# Mutating a nanobody against a putative pterin-4-alpha-carbinolamine dehydratase

The target was a putative pterin-4-alpha-carbinolamine dehydratase from Spirochaetaceae, and the sequence used may represent one domain of the protein. The site lay toward its N-terminus, where a loop runs into an acidic helix, with a second helix close by. The binder was a nanobody of 122 residues.

Target sequence: MDKLHMQQCKPCRGDEPALTQDEIELFLEQVPAWKLYQAQEGPRITRGFSFDDFSQALSFTDRVGQLAEQQGHHPRITTEWGKVEVSWWTHKISGLHTNDFIMASRTDKLYDEFSGAAS

Starting nanobody: QVQLVESGGGLVQAGGSLRLSCAASGRTSSIYFMGWFRQAPGKERDIVAAIFLDIDFTYYADSVKGRFTISRDNAKNTVYLQMNSLKPEDTAVYYCNARYSGPGGRTEEESWGQGTQVTVSS

Predicted starting complex, target first:
């Protein structure tokens, strides 16, 4: 088992430790298009996705939202004409959890499937 | 506290195989990560393979993918590293590492084994 997108999210208890920096680096190797971003409340991972128009961007946003509901872990999604930015982090620990990387990998897989139909 | 006992190192010819074992004892229920690291003379200690126990996710360094397999036996609190198709560049001291939550859950702690030598001759 070495593919993140095949893993399921598990509920994060508020008393779990956030991932350490070297653990974050291990996971980022699995999702190389995602970037570490330091927000006021702690680190997040983010990726921008490109589309031909707003309609396609909105459709992708909806599918990411459906994925988030299925997995019980929810991102920030910013939708613009031709662009969607998705950010994952875990509020309860003010940082990154393995769920955030599972969802990043699943978001990538979703985009690959979506982009293959839309490109 | 978590204590780690490593075994299985030795001398082997290139192309051969070895299996390393790392047995954990003590406060093992709080372990969330176990991994193998290696250090060759004059080099930094580098990660080889790891497993995140709560999600059963495994990581491999690029240099060992397809040749090495990490696995665990939950009943024995033991992690194994199966090393196949060994190369001279795999020669190093191999260390087991465990990471676990301290009391209260917010403290991250780790333990290291003493290391086991793996030598691969050409």
């Amino acid at each position: 088992m070495d593919k993140l997108h095949m893993q399921q999210c598990k509920p994060c208890r508020g008393d779990e430790p956030a991932l350490t920096q070297d653990e974050i680096e291990l996971f980022l190797e699995q999702v190389p298009a995602w970037k570490l971003y330091q927000a006021q409340e702690g680190p997040r991972i983010t990726r921008g996705f490109s589309f031909d128009d707003f309609s396609q961007a909105l459709s992708f946003t909806d599918r990411v939202g459906q994925l988030a509901e299925q997995q019980g872990h929810h991102p920030r999604i910013t939708t613009e004409w031709g662009k969607v930015e998705v950010s994952w982090w875990t509020h309860k620990i003010s940082g990154l959890h393995t769920n955030d990387f599972i969802m990043a990998s699943r978001t990538d897989k979703l985009y690959d499937e979506f982009s293959g139909a839309a490109s | 506290q978590v204590q780690l006992v490593e075994s299985g190192g030795g001398l082997v010819q290139a192309g051969g195989s070895l299996r390393l074992s790392c047995a954990a004892s003590g406060r093992t229920s709080s372990i969330y990560f176990m991994g193998w690291f290696r250090q060759a003379p004059g080099k930094e200690r580098d990660i080889v393979a790891a497993i995140f126990l709560d999600i059963d996710f495994t990581y491999y360094a690029d240099s060992v993918k397809g040749r090495f397999t990490i696995s665990r036996d939950n009943a024995k609190n033991t992690v194994y590293l199966q090393m196949n198709s060994l190369k001279p560049e795999d020669t190093a001291v191999y260390y087991c590492n465990a990471r676990y939550s301290g009391p209260g859950g917010r403290t991250e702690e780790e333990s290291w084994g003493q290391g086991t030598q793996v030598t691969v001759s050409s």

Residues are numbered sequentially along each chain, without an antibody numbering scheme. All structures and changes in binding were computed, and none was checked by experiment.

In the starting model, CDR2 lay against target Glu23, Leu26 and Phe27, with framework Ile47 also resting on Leu26. Tyr32 of CDR1 hydrogen-bonded to target Glu23, while Arg99 of CDR3 formed salt bridges with Asp22 and Glu23. At each step, a script mutated the best design so far, called the incumbent, and the variant was compared with it.

## Step 1: F52L and Y59F

The CDR2 mutations F52L and Y59F gave a poorer predicted binder. Binder Phe52 had packed against target Glu23, Leu26 and Phe27, and Tyr59 had lain on Leu26 and hydrogen-bonded to Glu29. The mutations removed an aromatic ring and a hydroxyl, but the variant could not be placed reliably, so their effects on the contacts were unknown.

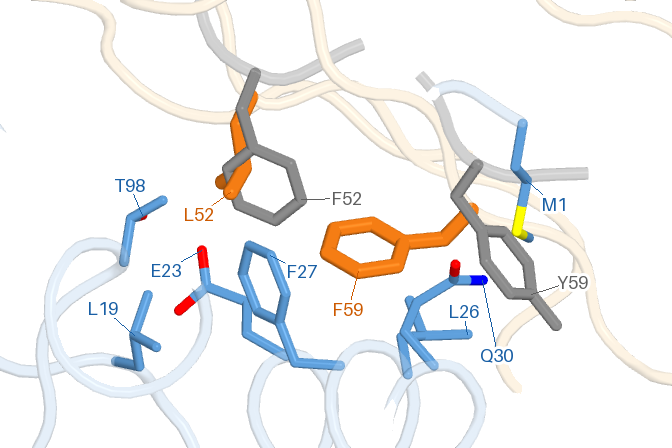
F52L and Y59F near target Glu23, Leu26 and Phe27, with old side chains in gray, new ones in orange and target residues in blue. Dashes in these pictures mark polar contacts in a single prediction; the text goes by what most predictions agree on, which may be fewer bonds.

## Step 2: F52W

F52W, made alone, ranked worse. Tryptophan offers a broader ring than phenylalanine to target Glu23, Leu26 and Phe27, but needs more room. It may not have been accommodated in this background, although the model was too uncertain to show why.

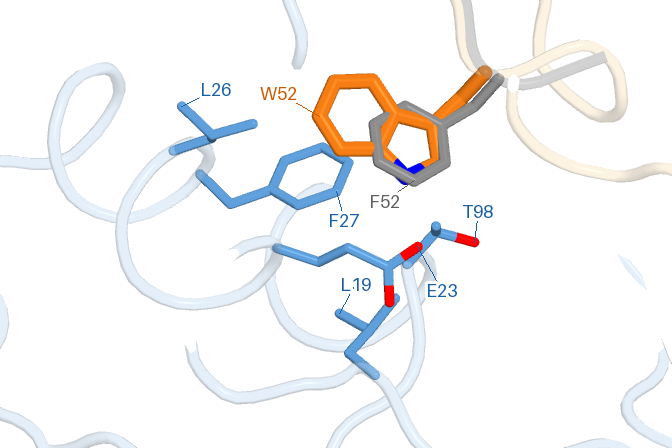
F52W beside target Leu19, Glu23, Leu26, Phe27 and Thr98.

## Step 3: F52L, I55L, F57A and G105S

Combining F52L, I55L, F57A and G105S led to a predicted loss. Besides changing Phe52, this removed binder Phe57 from target Leu4, Phe27 and Gln30 and reshaped Ile55, which had rested on Thr98. Binder Gly105 had only grazed the target loop. No dependable pose emerged, and the loss of aromatic surface was a plausible but unproven cause.

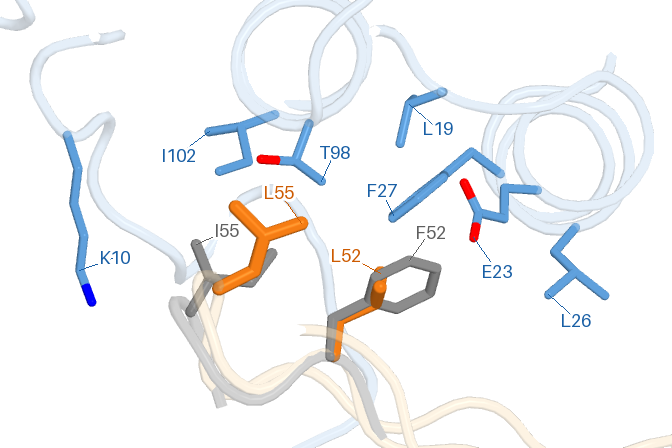
F52L and I55L, laid onto the earlier design's pose, near target Leu26, Phe27, Thr98 and Ile102.

## Step 4: F33Y, Y59H, R99K and G105L

The variant carrying F33Y, Y59H, R99K and G105L also ranked worse. Binder Phe33 and Gly105 had been marginal to the interface, whereas Tyr59 and Arg99 had engaged the acidic helix. Lysine keeps arginine's charge but offers fewer hydrogen bonds, and histidine is shorter than tyrosine. With the binding mode unresolved, no single mutation could be blamed.

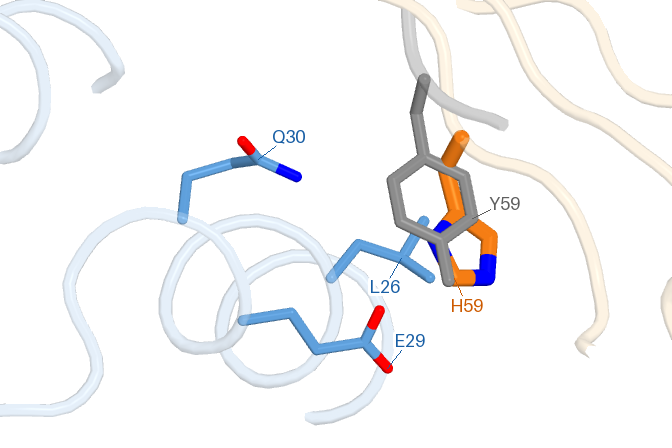
Y59H beside target Leu26, Glu29 and Gln30.

## Step 5: F33L and F52M

F33L with F52M was a poorer predicted binder. Both mutations replaced rings with aliphatic chains facing target Glu23 and Leu26, where binder Phe52 had packed closely and Phe33 had hardly touched. Flexible methionine may be a poor substitute for a flat ring, but no trustworthy complex was available to test this.

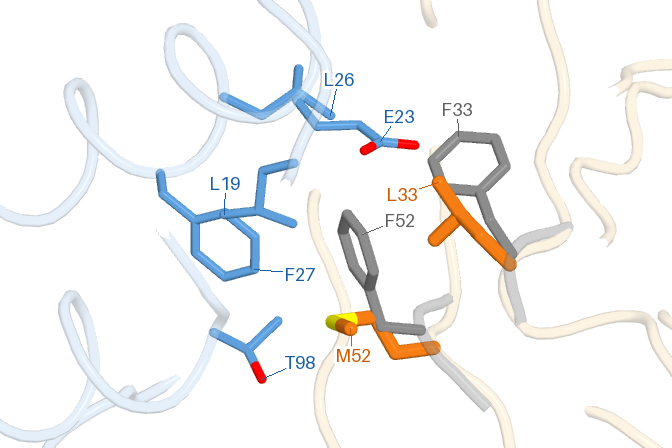
F52M and F33L, laid onto the earlier design's pose, near target Glu23, Leu26 and Phe27.

## Step 6: F33N and D54N

A predicted loss followed F33N and D54N. Binder Asp54 had made a backbone hydrogen bond with target Lys10 while lying near the like charge of Glu16. Asparagine would remove that repulsion, but the variant also lost the ring at binder position 33. Its placement was uncertain, and the starting design remained the incumbent.

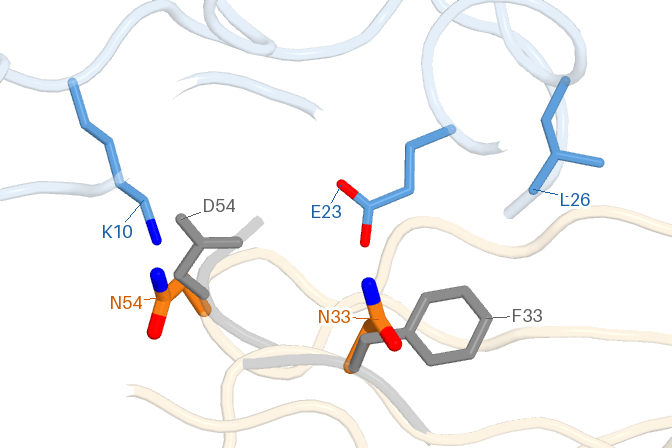
D54N and F33N, laid onto the earlier design's pose, with target Lys10, Glu23 and Leu26.

## Step 7: S101A

With S101A in CDR3, the modelled interface improved. Binder Ser101 had only brushed target Pro17, whereas alanine packed against it, and binder Tyr32 gained contact with the same proline. A methyl group probably suited the nonpolar ring better than a hydroxyl did. The variant became the incumbent.

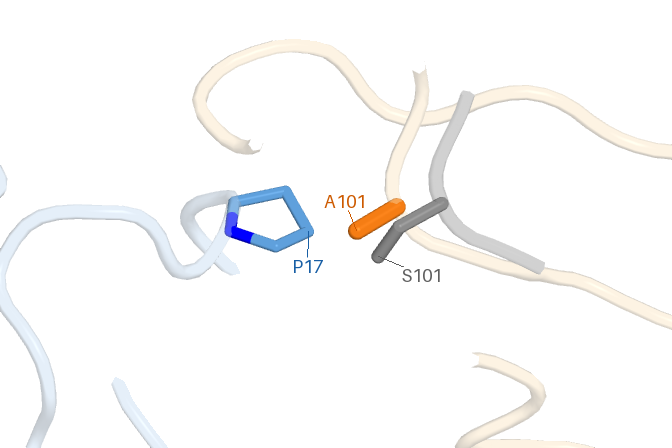
S101A beside target Pro17.

## Step 8: Y32R and T107S

Y32R and T107S together yielded a predicted gain and were carried forward. Binder Tyr32 had packed on target Pro17 and Glu23 and hydrogen-bonded to the latter; arginine instead formed a salt bridge with Glu23. Binder position 107 remained at the fringe of Pro17, and Glu108 lost its packing on target Thr20. Charge pairing with the acidic helix was the likelier explanation, though it was not isolated.

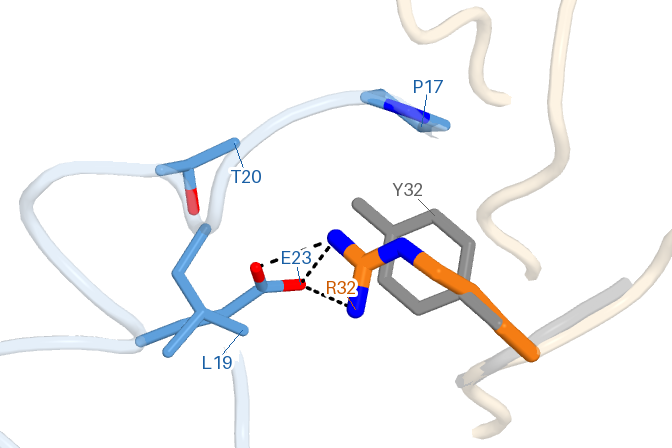
Y32R near target Pro17, Leu19, Thr20 and Glu23.

## Step 9: F52W and E108H

F52W, now paired with E108H, gave a better predicted binder and a new incumbent. Binder Trp52 retained the packing on target Glu23, Leu26 and Phe27 and added a hydrogen bond to Glu23, which phenylalanine cannot make. Binder Glu108 had lain on target Pro17, close to the like charge of Glu23; histidine removed that charge and packed on Thr20. Binder Asp56 also no longer sat near target Asp2.

Since F52W alone had ranked worse in step 2, its value appeared to depend on the surrounding mutations, or else E108H supplied the gain.

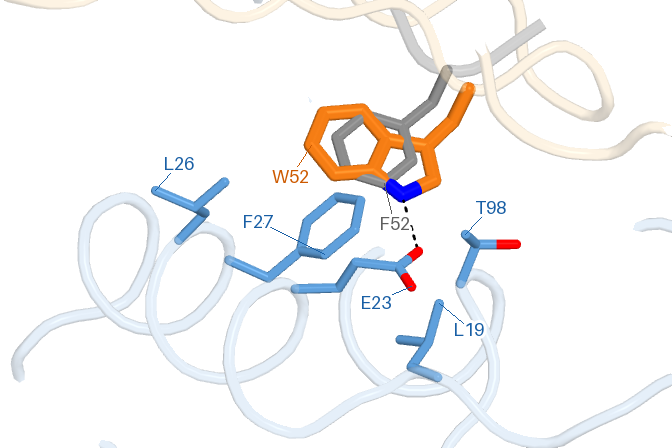
F52W among target Leu19, Glu23, Leu26, Phe27 and Thr98.

## Step 10: R32Y, F33M, D54E and H108Y

The modelled interface deteriorated with R32Y, F33M, D54E and H108Y. Target Glu23 exchanged its salt bridge with binder Arg32 for a hydrogen bond and packing from tyrosine, and lost both the packing of Phe33 and the hydrogen bond from Trp52. Binder Glu54 lacked the aspartate's contacts with target Lys10 and Thr98. Binder Tyr108 reached target Pro17 as well as Thr20, but this apparently did not offset the losses.

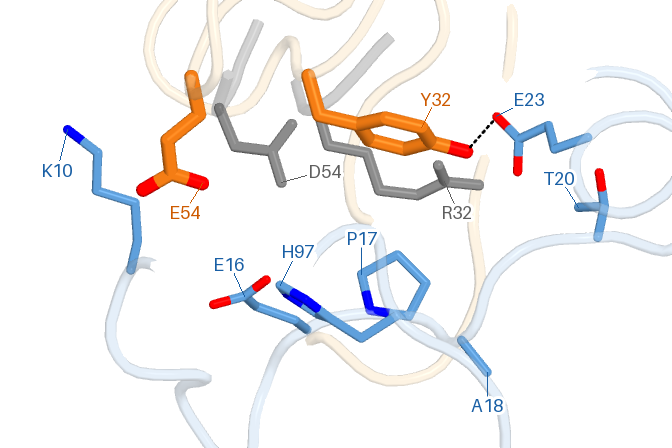
R32Y and D54E near target Lys10, Glu16, Pro17 and Glu23.

## Step 11: R32Y and W52F

The double reversion R32Y and W52F ranked worse. Both binder rings packed on the helix, and Tyr32 hydrogen-bonded to target Glu23, but the salt bridge and the tryptophan's hydrogen bond were gone. Binder Asp54 and Arg99 also lost hydrogen bonds to target Thr98 and Thr20, respectively. New bonds from binder Asp56 to target Gln7 and from Tyr59 to Glu29 did not compensate, which suggested that the pairing around Glu23 mattered more.

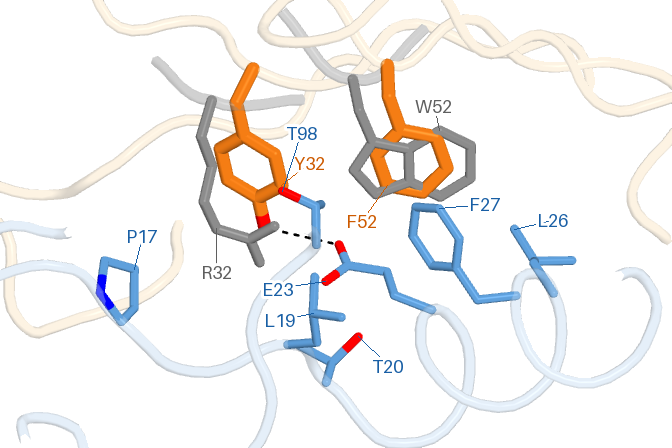
W52F and R32Y near target Pro17, Glu23, Leu26 and Phe27.

## Step 12: F57Y

F57Y left predicted binding essentially unchanged and was not retained. Either binder ring packed on target Asp2, Leu4 and Phe27, with tyrosine touching Gln7 in place of Gln30. The added hydroxyl made no hydrogen bond to the target, consistent with the ring doing most of the work.

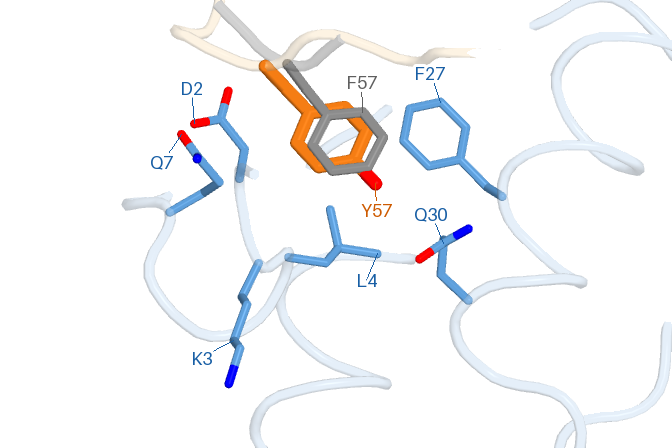
F57Y among target Asp2, Leu4, Gln7, Phe27 and Gln30.

## Step 13: S29D, D54E, F57Y and E109A

S29D, D54E, F57Y and E109A produced a predicted gain, and all were carried forward. Binder Glu54 packed on target Lys10, giving up the aspartate's hydrogen bonds to Lys10 and Thr98 while staying near Glu16. Binder Tyr57 behaved as in step 12, and Arg106 gained packing on target Asp15. Binder positions 29 and 109 made no lasting contact before or after. The contacts did not clearly explain the gain, particularly as F57Y alone had been neutral and D54E had been part of a loss.

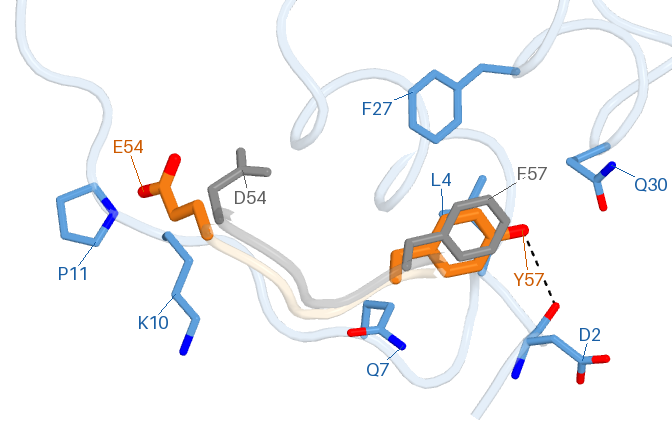
F57Y and D54E near target Leu4, Gln7, Lys10 and Phe27.

## Step 14: I55Y and Y57P

I55Y with Y57P was a far poorer predicted binder. Binder Ile55 had packed on target Thr98 and Ile102. Tyrosine left Ile102, packed on Lys10, His97 and Thr98, and hydrogen-bonded to His97 and the backbone of Pro11. Binder Pro57, however, scarcely reached the surface around target Leu4 and Phe27 that Tyr57 had covered, and Glu54 and Arg106 lost their packing. Removing that ring, perhaps with proline distorting CDR2, may have outweighed the new bonds.

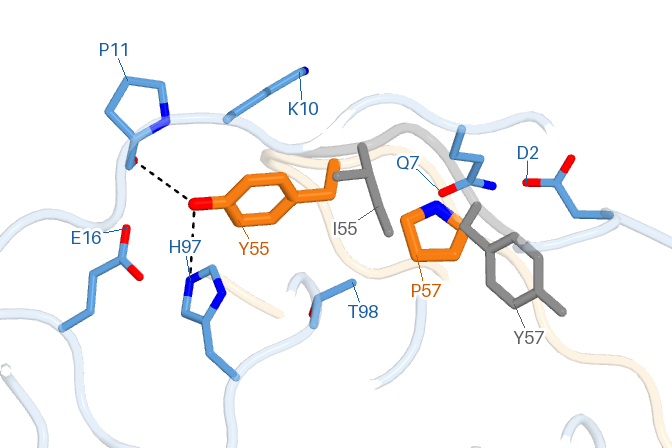
I55Y and Y57P near target Gln7, Lys10, Pro11, His97 and Thr98.

## Step 15: Y59F and R106K

Y59F and R106K ranked about level with the incumbent, which was kept. Binder Phe59 still packed on target Leu26 but could not hydrogen-bond to Glu29. Binder Lys106 kept the arginine's contact with target Asp15 and added Gly14. The bond to Glu29 thus seemed dispensable, unless the two effects cancelled.

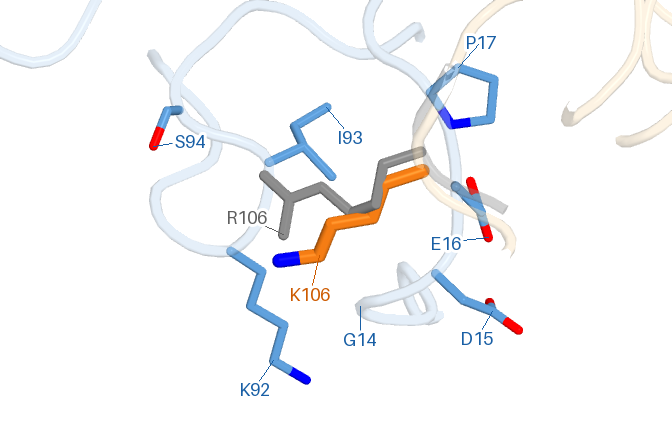
R106K beside target Gly14, Asp15, Glu16 and Pro17.

## Step 16: R32K, E54D, I55L and G105M

A large predicted loss came with R32K, E54D, I55L and G105M. Binder Lys32 paired with target Glu16, abandoning the arginine's partner, Glu23. Binder Leu55 kept target Thr98 and made a backbone hydrogen bond with Gln7, but lost Ile102. Binder Asp54 traded packing on target Lys10 for a backbone hydrogen bond, and Met105 settled on Asp15. Binder Arg99 and Ala101 also stopped packing on target Glu23 and Pro17, respectively. New loop contacts were apparently poor replacements for those surrendered.

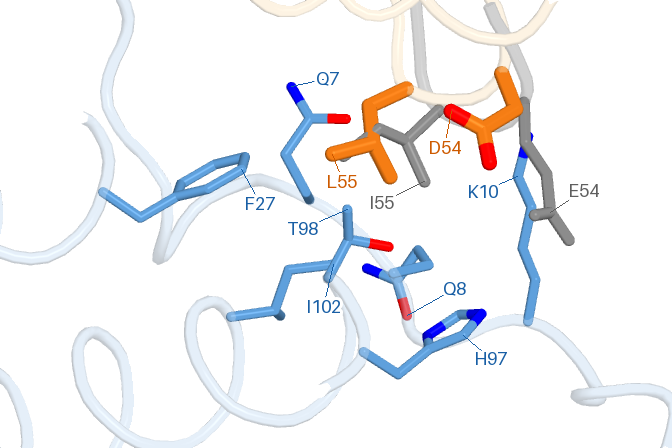
I55L and E54D near target Gln7, Lys10, Thr98 and Ile102.

## Step 17: Y59M and S107K

The modelled interface deteriorated sharply with Y59M and S107K. Binder Met59 packed on target Leu26 and Phe27 without bonding to Glu29, while Lys107, like the serine, only skimmed Pro17. Binder Trp52 lost its hydrogen bond to target Glu23. Because the Glu29 bond had also been absent in the neutral step 15, the missing ring or the disturbance at Trp52 was more suspect, although Lys107 could not be excluded.

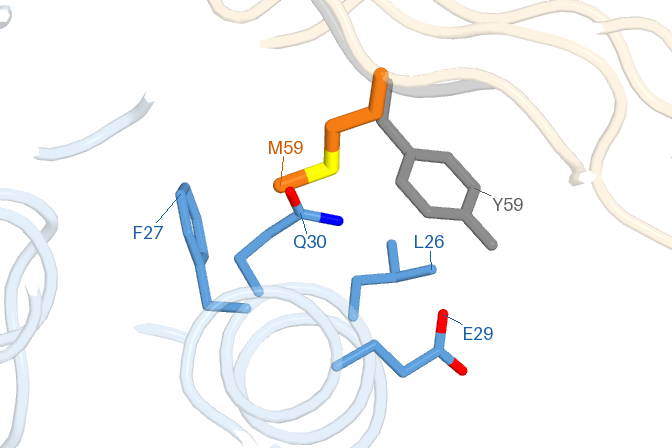
Y59M beside target Leu26, Phe27, Glu29 and Gln30.

## Step 18: T58I

T58I made no appreciable difference to predicted binding and was not adopted. With either side chain, binder position 58 had only a glancing contact with target Asp2, leaving little for extra hydrophobic surface to act on.

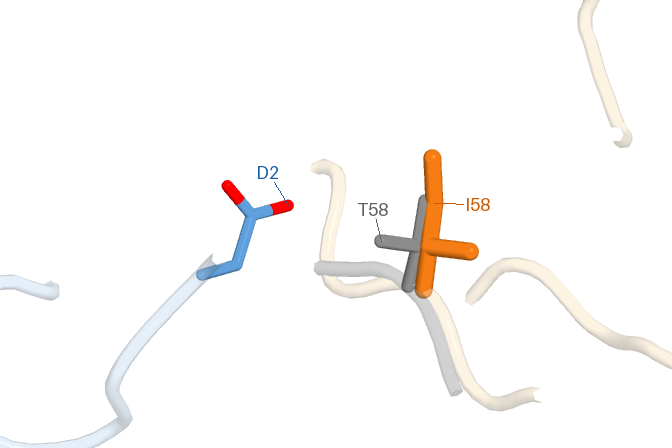
T58I beside target Asp2.

## The resulting design

The best design was that of step 13, carrying S29D, Y32R, F52W, D54E, F57Y, S101A, T107S, E108H and E109A. It ranked far better than the starting nanobody, and its interface was predicted with confidence.

Final nanobody: QVQLVESGGGLVQAGGSLRLSCAASGRTDSIRFMGWFRQAPGKERDIVAAIWLEIDYTYYADSVKGRFTISRDNAKNTVYLQMNSLKPEDTAVYYCNARYAGPGGRSHAESWGQGTQVTVSS

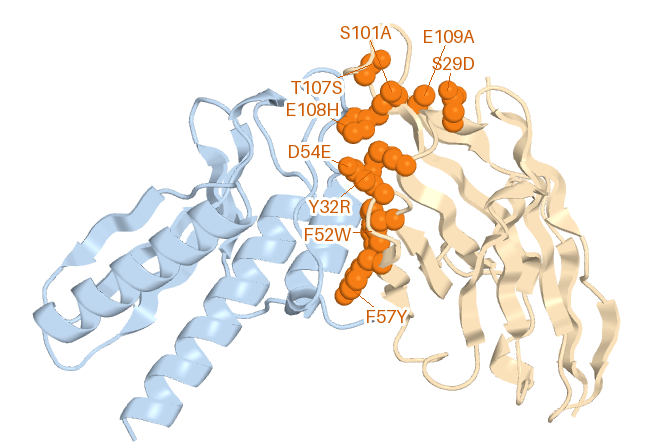
The final complex, with the target in pale blue, the binder in pale orange and side chains that differ from the start as orange spheres.

## What the target wants from a binder

The predictions favored an interface centered on target Glu23, with salt bridges from binder Arg32 and Arg99, a hydrogen bond from Trp52 and packing from Phe33. Binder Arg99 also engaged target Asp22 and Thr20. Tryptophan at position 52 was favored only alongside other mutations.

The adjoining nonpolar surface, target Leu4, Leu26 and Phe27, was best matched by aromatic rings at binder positions 52, 57 and 59, with phenylalanine or tyrosine tolerated at the latter two. Binder Ile55 suited target Thr98 and Ile102, a small nonpolar residue at 101 suited Pro17, and histidine at 108 met Thr20 without bringing a negative charge near Glu23.

The predictions disfavored variants that removed the CDR2 rings, replaced either helix-binding arginine, or gained loop contacts at the expense of the helices. Most of these mutations were tested in combination, so the overall pattern was better supported than any single substitution.